Side-chain replacements in a minibinder against a RelE family toxin

Target, a type II toxin-antitoxin system RelE family toxin from Burkholderiales: MELQFDITRRFEKDMDRLSKDDQRRIAVSIDKYAAGFDVDRGDSTHHIYQPHMPPLPEGFDSSLYVLRATQQIRVILTIENDPLFDRKLVTLIRVVKHDLLDRAFNSIVESLYQQLRSGGQGNG

Starting binder: SRYEEILELYRESLRIADEVSKELGLSSEETDKIRRFIRRIFERMLIVDAVNEEDEEERRRRRR

In silico complex, binder last:
């Protein structure tokens, strides 16, 4: 199975604020743990877990995960298995210090739910 | 709207996956994997869009 990465602009900005040593540790951790993570089993590991999300409409299935990249640093990412091309897709969304994780994660979830409510709730 | 278009594409993608799976004689296990991928990749699309919109709005404010 081939591993493919995509990176958001916000993740790049987050990374740029960190030391070069932390950037290297984060990159090593992503490569090491994302490659081995099996999304089809759904089991959290010590390094990668799926935070609680409210139920999503339309049968959407959450692809958000958190990686413990270092003791103090967390990466928010999506992970999918693509059965059509036999590859794992990893999208890097945010990288934040541990004490900011809940705020960053909840901001993403709130934005997602606002979009879904607006798109699904026409008055016409 | 953009989100209504994304939702329509999502629903159509699920329907197409079912049609193609039937035509190709895929097992139910193979079909379920494709449907799960569709459900997850469309959520990922919405997440990336939300994050990009926040970043673009922040950039606009900083230019003032």
């Amino acid at each position: 199975m081939e591993l493919q990465f995509d990176i958001t602009r916000r993740f790049e900005k987050d990374m740029d604020r960190l030391s070069k040593d932390d950037q290297r540790r984060i990159a090593v951790s992503i490569d090491k743990y994302a490659a081995g993570f099996d999304v089809d089993r759904g089991d959290s590991t010590h390094h990668i877990y799926q935070p609680h999300m409210p139920p999503l409409p339309e049968g959407f299935d959450s692809s958000l995960y958190v990686l413990r990249a270092t003791q103090q640093i967390r990466v928010i990412l999506t992970i999918e298995n693509d059965p059509l091309f036999d590859r794992k897709l990893v999208t890097l969304i945010r990288v934040v210090k541990h004490d900011l994780l809940d705020r960053a994660f909840n901001s993403i979830v709130e934005s997602l739910y606002q979009q879904l409510r607006s798109g699904g709730q026409g008055n016409g | 709207s953009r989100y209504e278009e994304i939702l329509e594409l999502y629903r159509e993608s699920l329907r197409i996956a079912d049609e193609v799976s039937k035509e190709l004689g895929l097992s139910s296990e193979e079909t379920d994997k494709i449907r799960r991928f569709i459900r997850r990749i469309f959520e990922r699309m919405l997440i990336v869009d939300a994050v990009n919109e926040e970043d673009e709005e922040e950039r606009r404010r900083r230019r003032r």

The binder's second helix ran across target strands, the loop around F60 and flanking helices, while its first helix touched that loop and target Q115. All structures and outcomes described here were computed, and none was measured. Each trial altered the best design so far, called the working design.

With D55E, the binder was predicted to stand level with the working design, initially the starting sequence. The aspartate in the second helix had formed salt bridges with target R9 and K13. The longer glutamate kept only the K13 bridge but packed against R9, R10 and K13, apparently an even exchange.

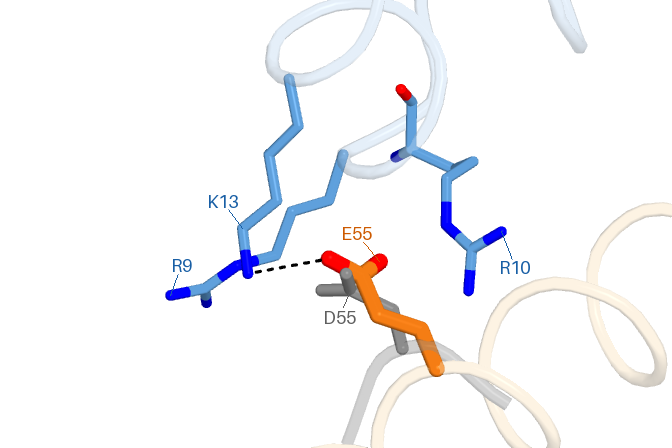
D55E beside target R9, R10 and K13, with the old side chain gray, the new one orange and target residues blue. Here and below, any dashes link polar atoms that lie close in one sampled model; the discussion ignores those that don't recur across predictions.

Y10H appeared detrimental to predicted binding. From the first helix, tyrosine had packed against target E58 and F60 and hydrogen-bonded to the E58 backbone. Histidine retained only the F60 contact, probably because it was too short to span both residues.

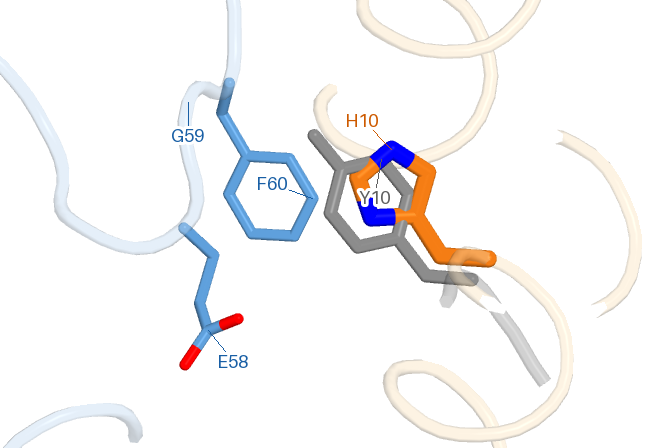
Y10H with target E58, G59 and F60.

V48W sharply reduced modelled binding. Valine in the second helix had only grazed target T91 and I93, whereas tryptophan pressed against I7, T8 and T91. The added contact did not explain the loss, although so large a ring may have crowded the strands.

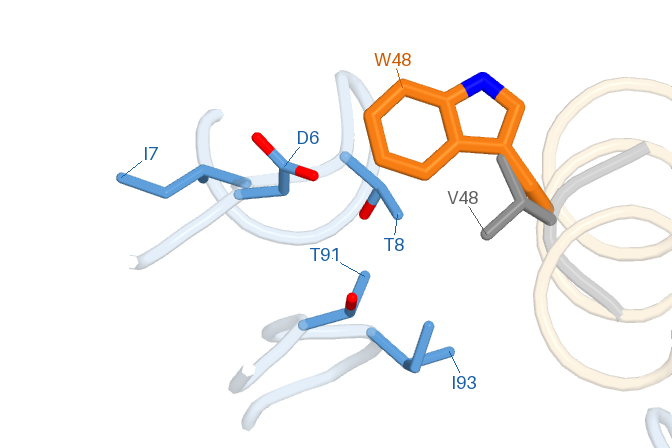
V48W with target D6, I7, T8, T91 and I93.

Checked in silico, F42W made little difference. Phenylalanine in the second helix had lain just within reach of target F60. Tryptophan packed against it, as binder R39 now did, without evident benefit.

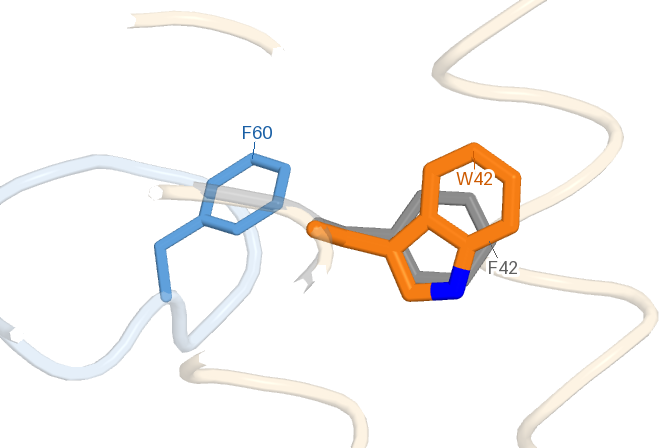
F42W with target F60.

Predicted engagement of the target waned with F37Y. The second-helix phenylalanine had rested against target E80 through P83 and L89. Tyrosine gained a hydrogen bond to D82 but left E80 and L89, and binder I34 lost target L84. Accommodating the hydroxyl seemed to cost more packing than the bond repaid.

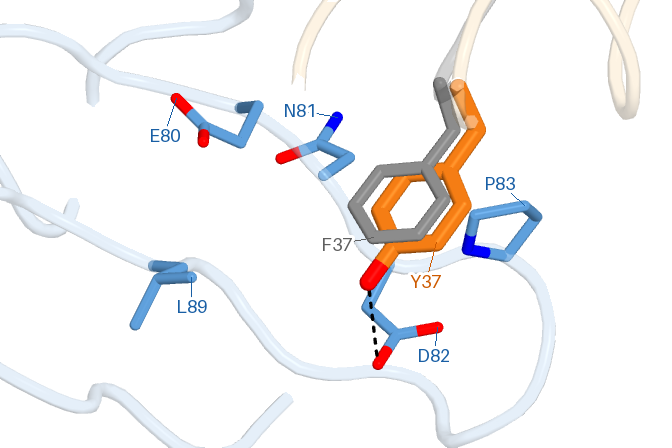
F37Y with target E80, N81, D82, P83 and L89.

For the binder carrying E43R, computed association was strongly disfavored. Glutamate, midway along the second helix, had lain against target L56, F60, S62 and L112 and hydrogen-bonded to S63. The variant could not be placed reliably, so its contacts were unknown. A long, positive side chain may have fitted this partly hydrophobic pocket poorly.

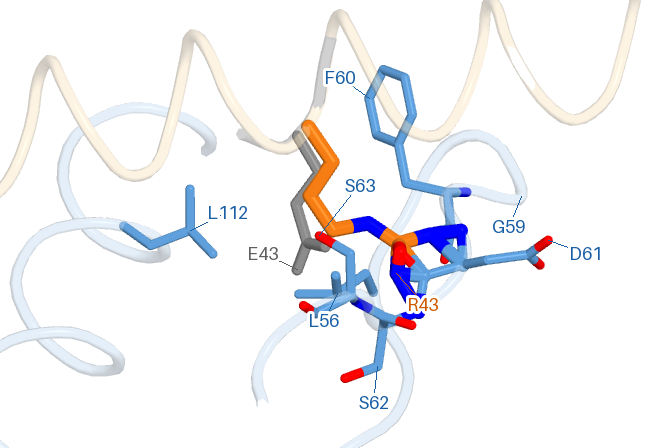
E43R with target L56, G59 through S63 and L112.

With R40Q, the binder was predicted to surpass the working design, and the replacement was carried forward. Arginine, one turn before position 43, had hydrogen-bonded to target Y65 and the backbones of S62 and I79. Glutamine gave up those bonds, kept the packing against D61 and S63, and added E80. Binder L7 and R39 gained contacts with target E58 and F60, respectively, suggesting that a shorter polar residue let the binder settle against the loop.

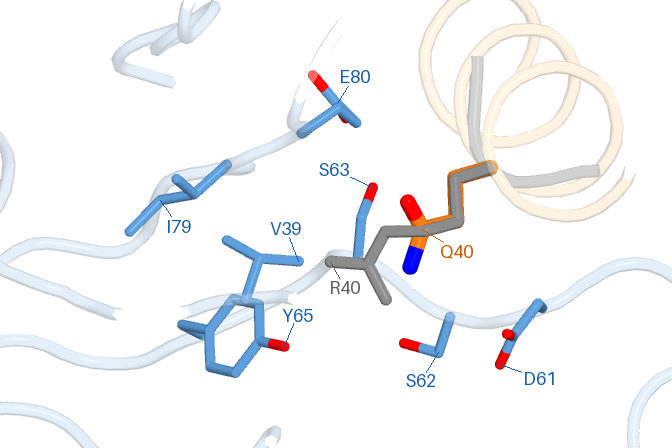
R40Q with target V39, D61, S62, S63, Y65, I79 and E80.

Q40L appeared highly detrimental in the prediction. Leucine abandoned target D61 and S63 for E80, D82 and L89. Binder F37 gained target L84 and F85, while the first helix lost contacts with E58, L116 and G119. A nonpolar residue, unable to hydrogen-bond with the loop, seemed to shift the whole binder.

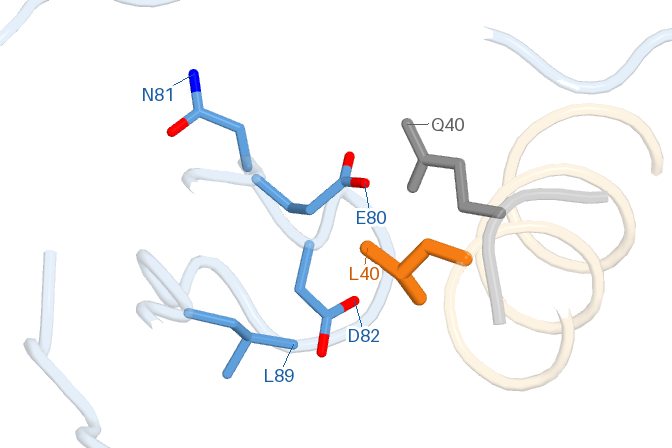
Q40L with target E80, N81, D82 and L89, the old binder overlaid on the new pose.

E43F greatly improved predicted binding and joined R40Q in the working design. Glutamate had touched target L56, F60 and S62 and hydrogen-bonded to the S62 backbone. Phenylalanine packed against M53, L56 and D61 through L64. New hydrogen bonds also linked binder Y10 to the target F60 backbone, binder Q40 to target D61, and the binder A50 backbone to target S111. The ring probably filled the pocket without the cost of burying a charge, which either glutamate or arginine would incur.

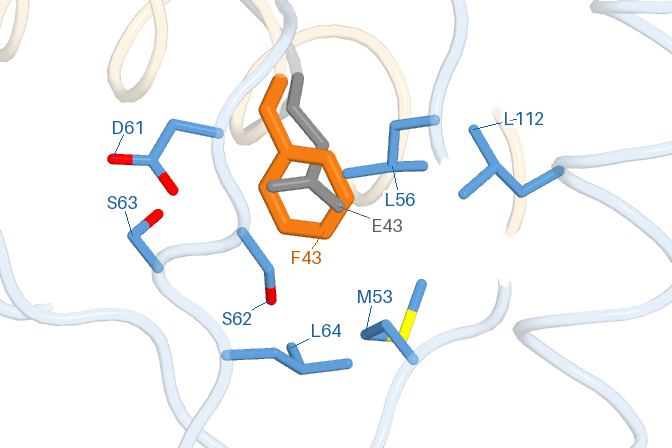
E43F with target M53, L56, D61 through L64 and L112.

L7R looked neutral in silico. The first-helix leucine had packed against target E58 and F60. Arginine exchanged the F60 contact for a salt bridge with E58, which may have offset the lost hydrophobic packing.

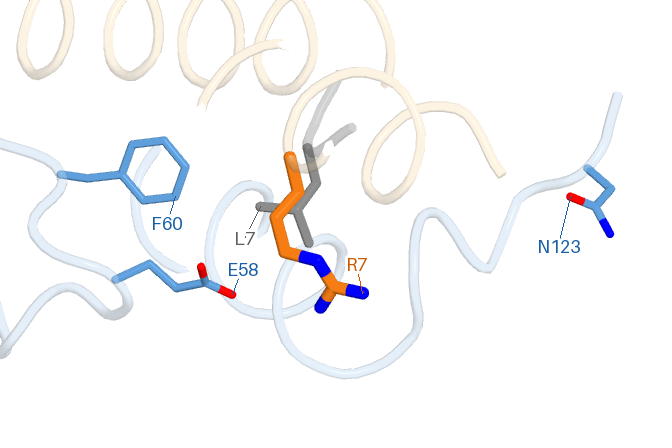
L7R with target E58, F60 and N123.

Modelled engagement persisted essentially unchanged with R62L. Neither side chain made lasting contact with the target from this position near the binder's C terminus, consistent with an indifference to charge there.

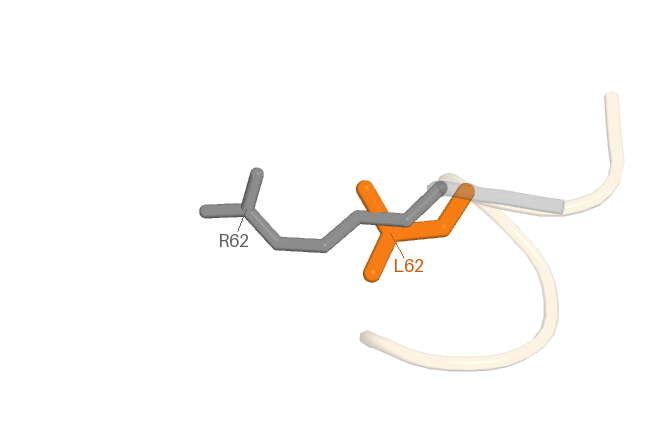
R62L, with no target residue near enough to be drawn.

For the binder carrying R59K, predicted association was on par with the working design. Lysine, like arginine, placed a positive charge from the end of the second helix near target R9, so any repulsion presumably remained.

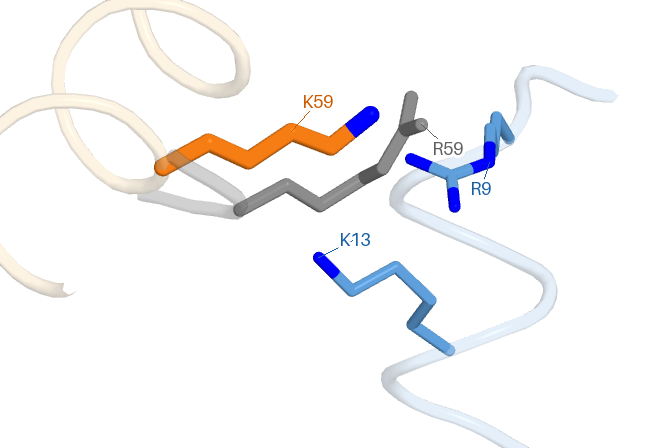
R59K with target R9 and K13.

With A50I, expected binding remained comparable to the working design. Alanine in the second helix had packed against target S111 and L112. Isoleucine also reached Q115 but lost the backbone hydrogen bond to S111. Neighboring contacts were traded as well: binder F43 gained target L112, while binder V51 lost target I93.

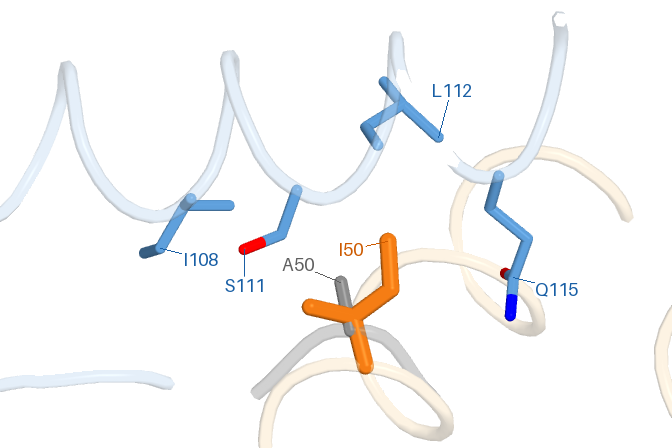
A50I with target I108, S111, L112 and Q115.

R44I appeared severely detrimental to computed binding. Arginine had extended from the second helix over the target strands, forming a salt bridge with D6 and a hydrogen bond with T91. Isoleucine preserved the packing against T78, E80 and T91 but could form neither bond, and binder L7, Y10 and R39 each lost an interaction with target F60. The arginine's polar tip therefore seemed to anchor the helix.

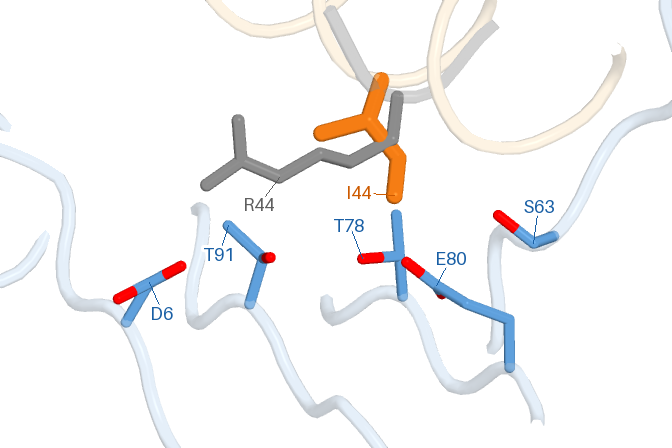
R44I with target D6, S63, T78, E80 and T91.

R61E did essentially nothing to predicted binding. Neither residue held a contact from the binder's C-terminal end, which probably explained why reversing the charge was tolerated.

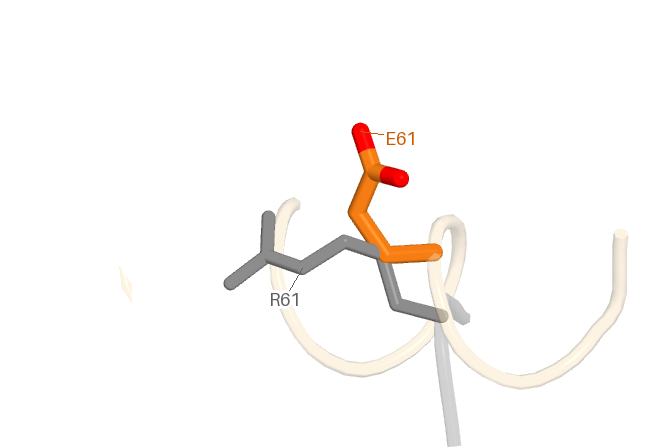
R61E, with no target residue within drawing range.

Checked in silico, E4R left binding about level. Both side chains only brushed target G119 from the start of the first helix. Binder R39 lost its hydrogen bond to the target G59 backbone without apparent penalty.

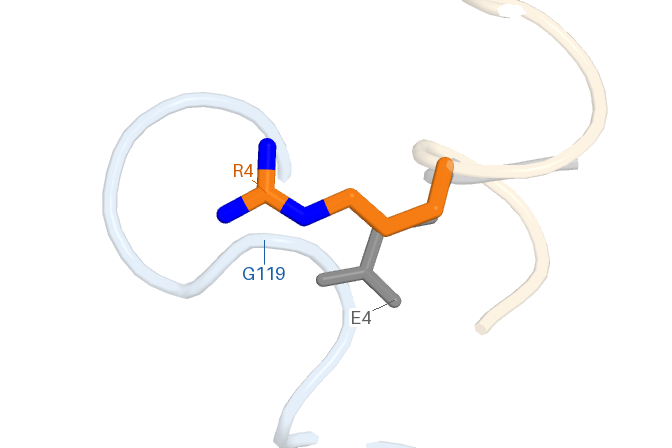
E4R with target G119.

The best design overall carried R40Q/E43F. It had a confidently modelled interface and was predicted to bind far better than the starting binder.

Final binder: SRYEEILELYRESLRIADEVSKELGLSSEETDKIRRFIRQIFFRMLIVDAVNEEDEEERRRRRR

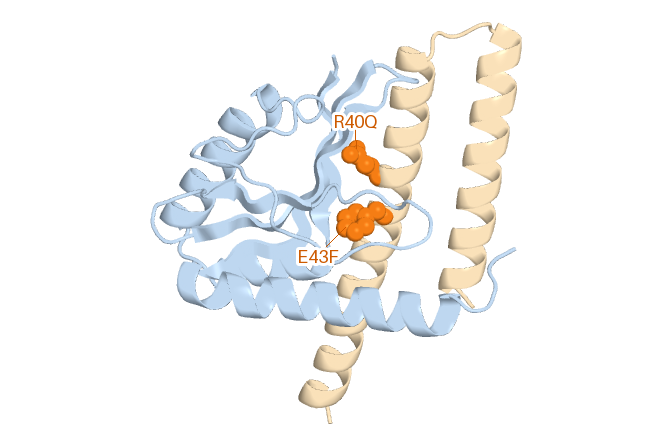
The final complex, with the target pale blue, the binder pale orange and the replaced side chains as orange spheres.

The predictions favored an interface centered on the binder's second helix. They preferred phenylalanine at 43 in the pocket lined by target M53, L56 and L64, glutamine at 40 beside target D61 and S63, and arginine at 44 reaching target D6 and T91. Phenylalanine at 37 against target P83 and L89, and tyrosine at 10 along target E58 and F60, supported this core. The predictions disfavored charged residues at 43, leucine or the longer arginine at 40, isoleucine at 44, a hydroxyl on the ring at 37, histidine at 10 and tryptophan's bulk at 48. Positions 4, 7, 42, 50, 55, 59, 61 and 62 tolerated the replacements tried, and extra contact alone did not reliably improve predicted binding.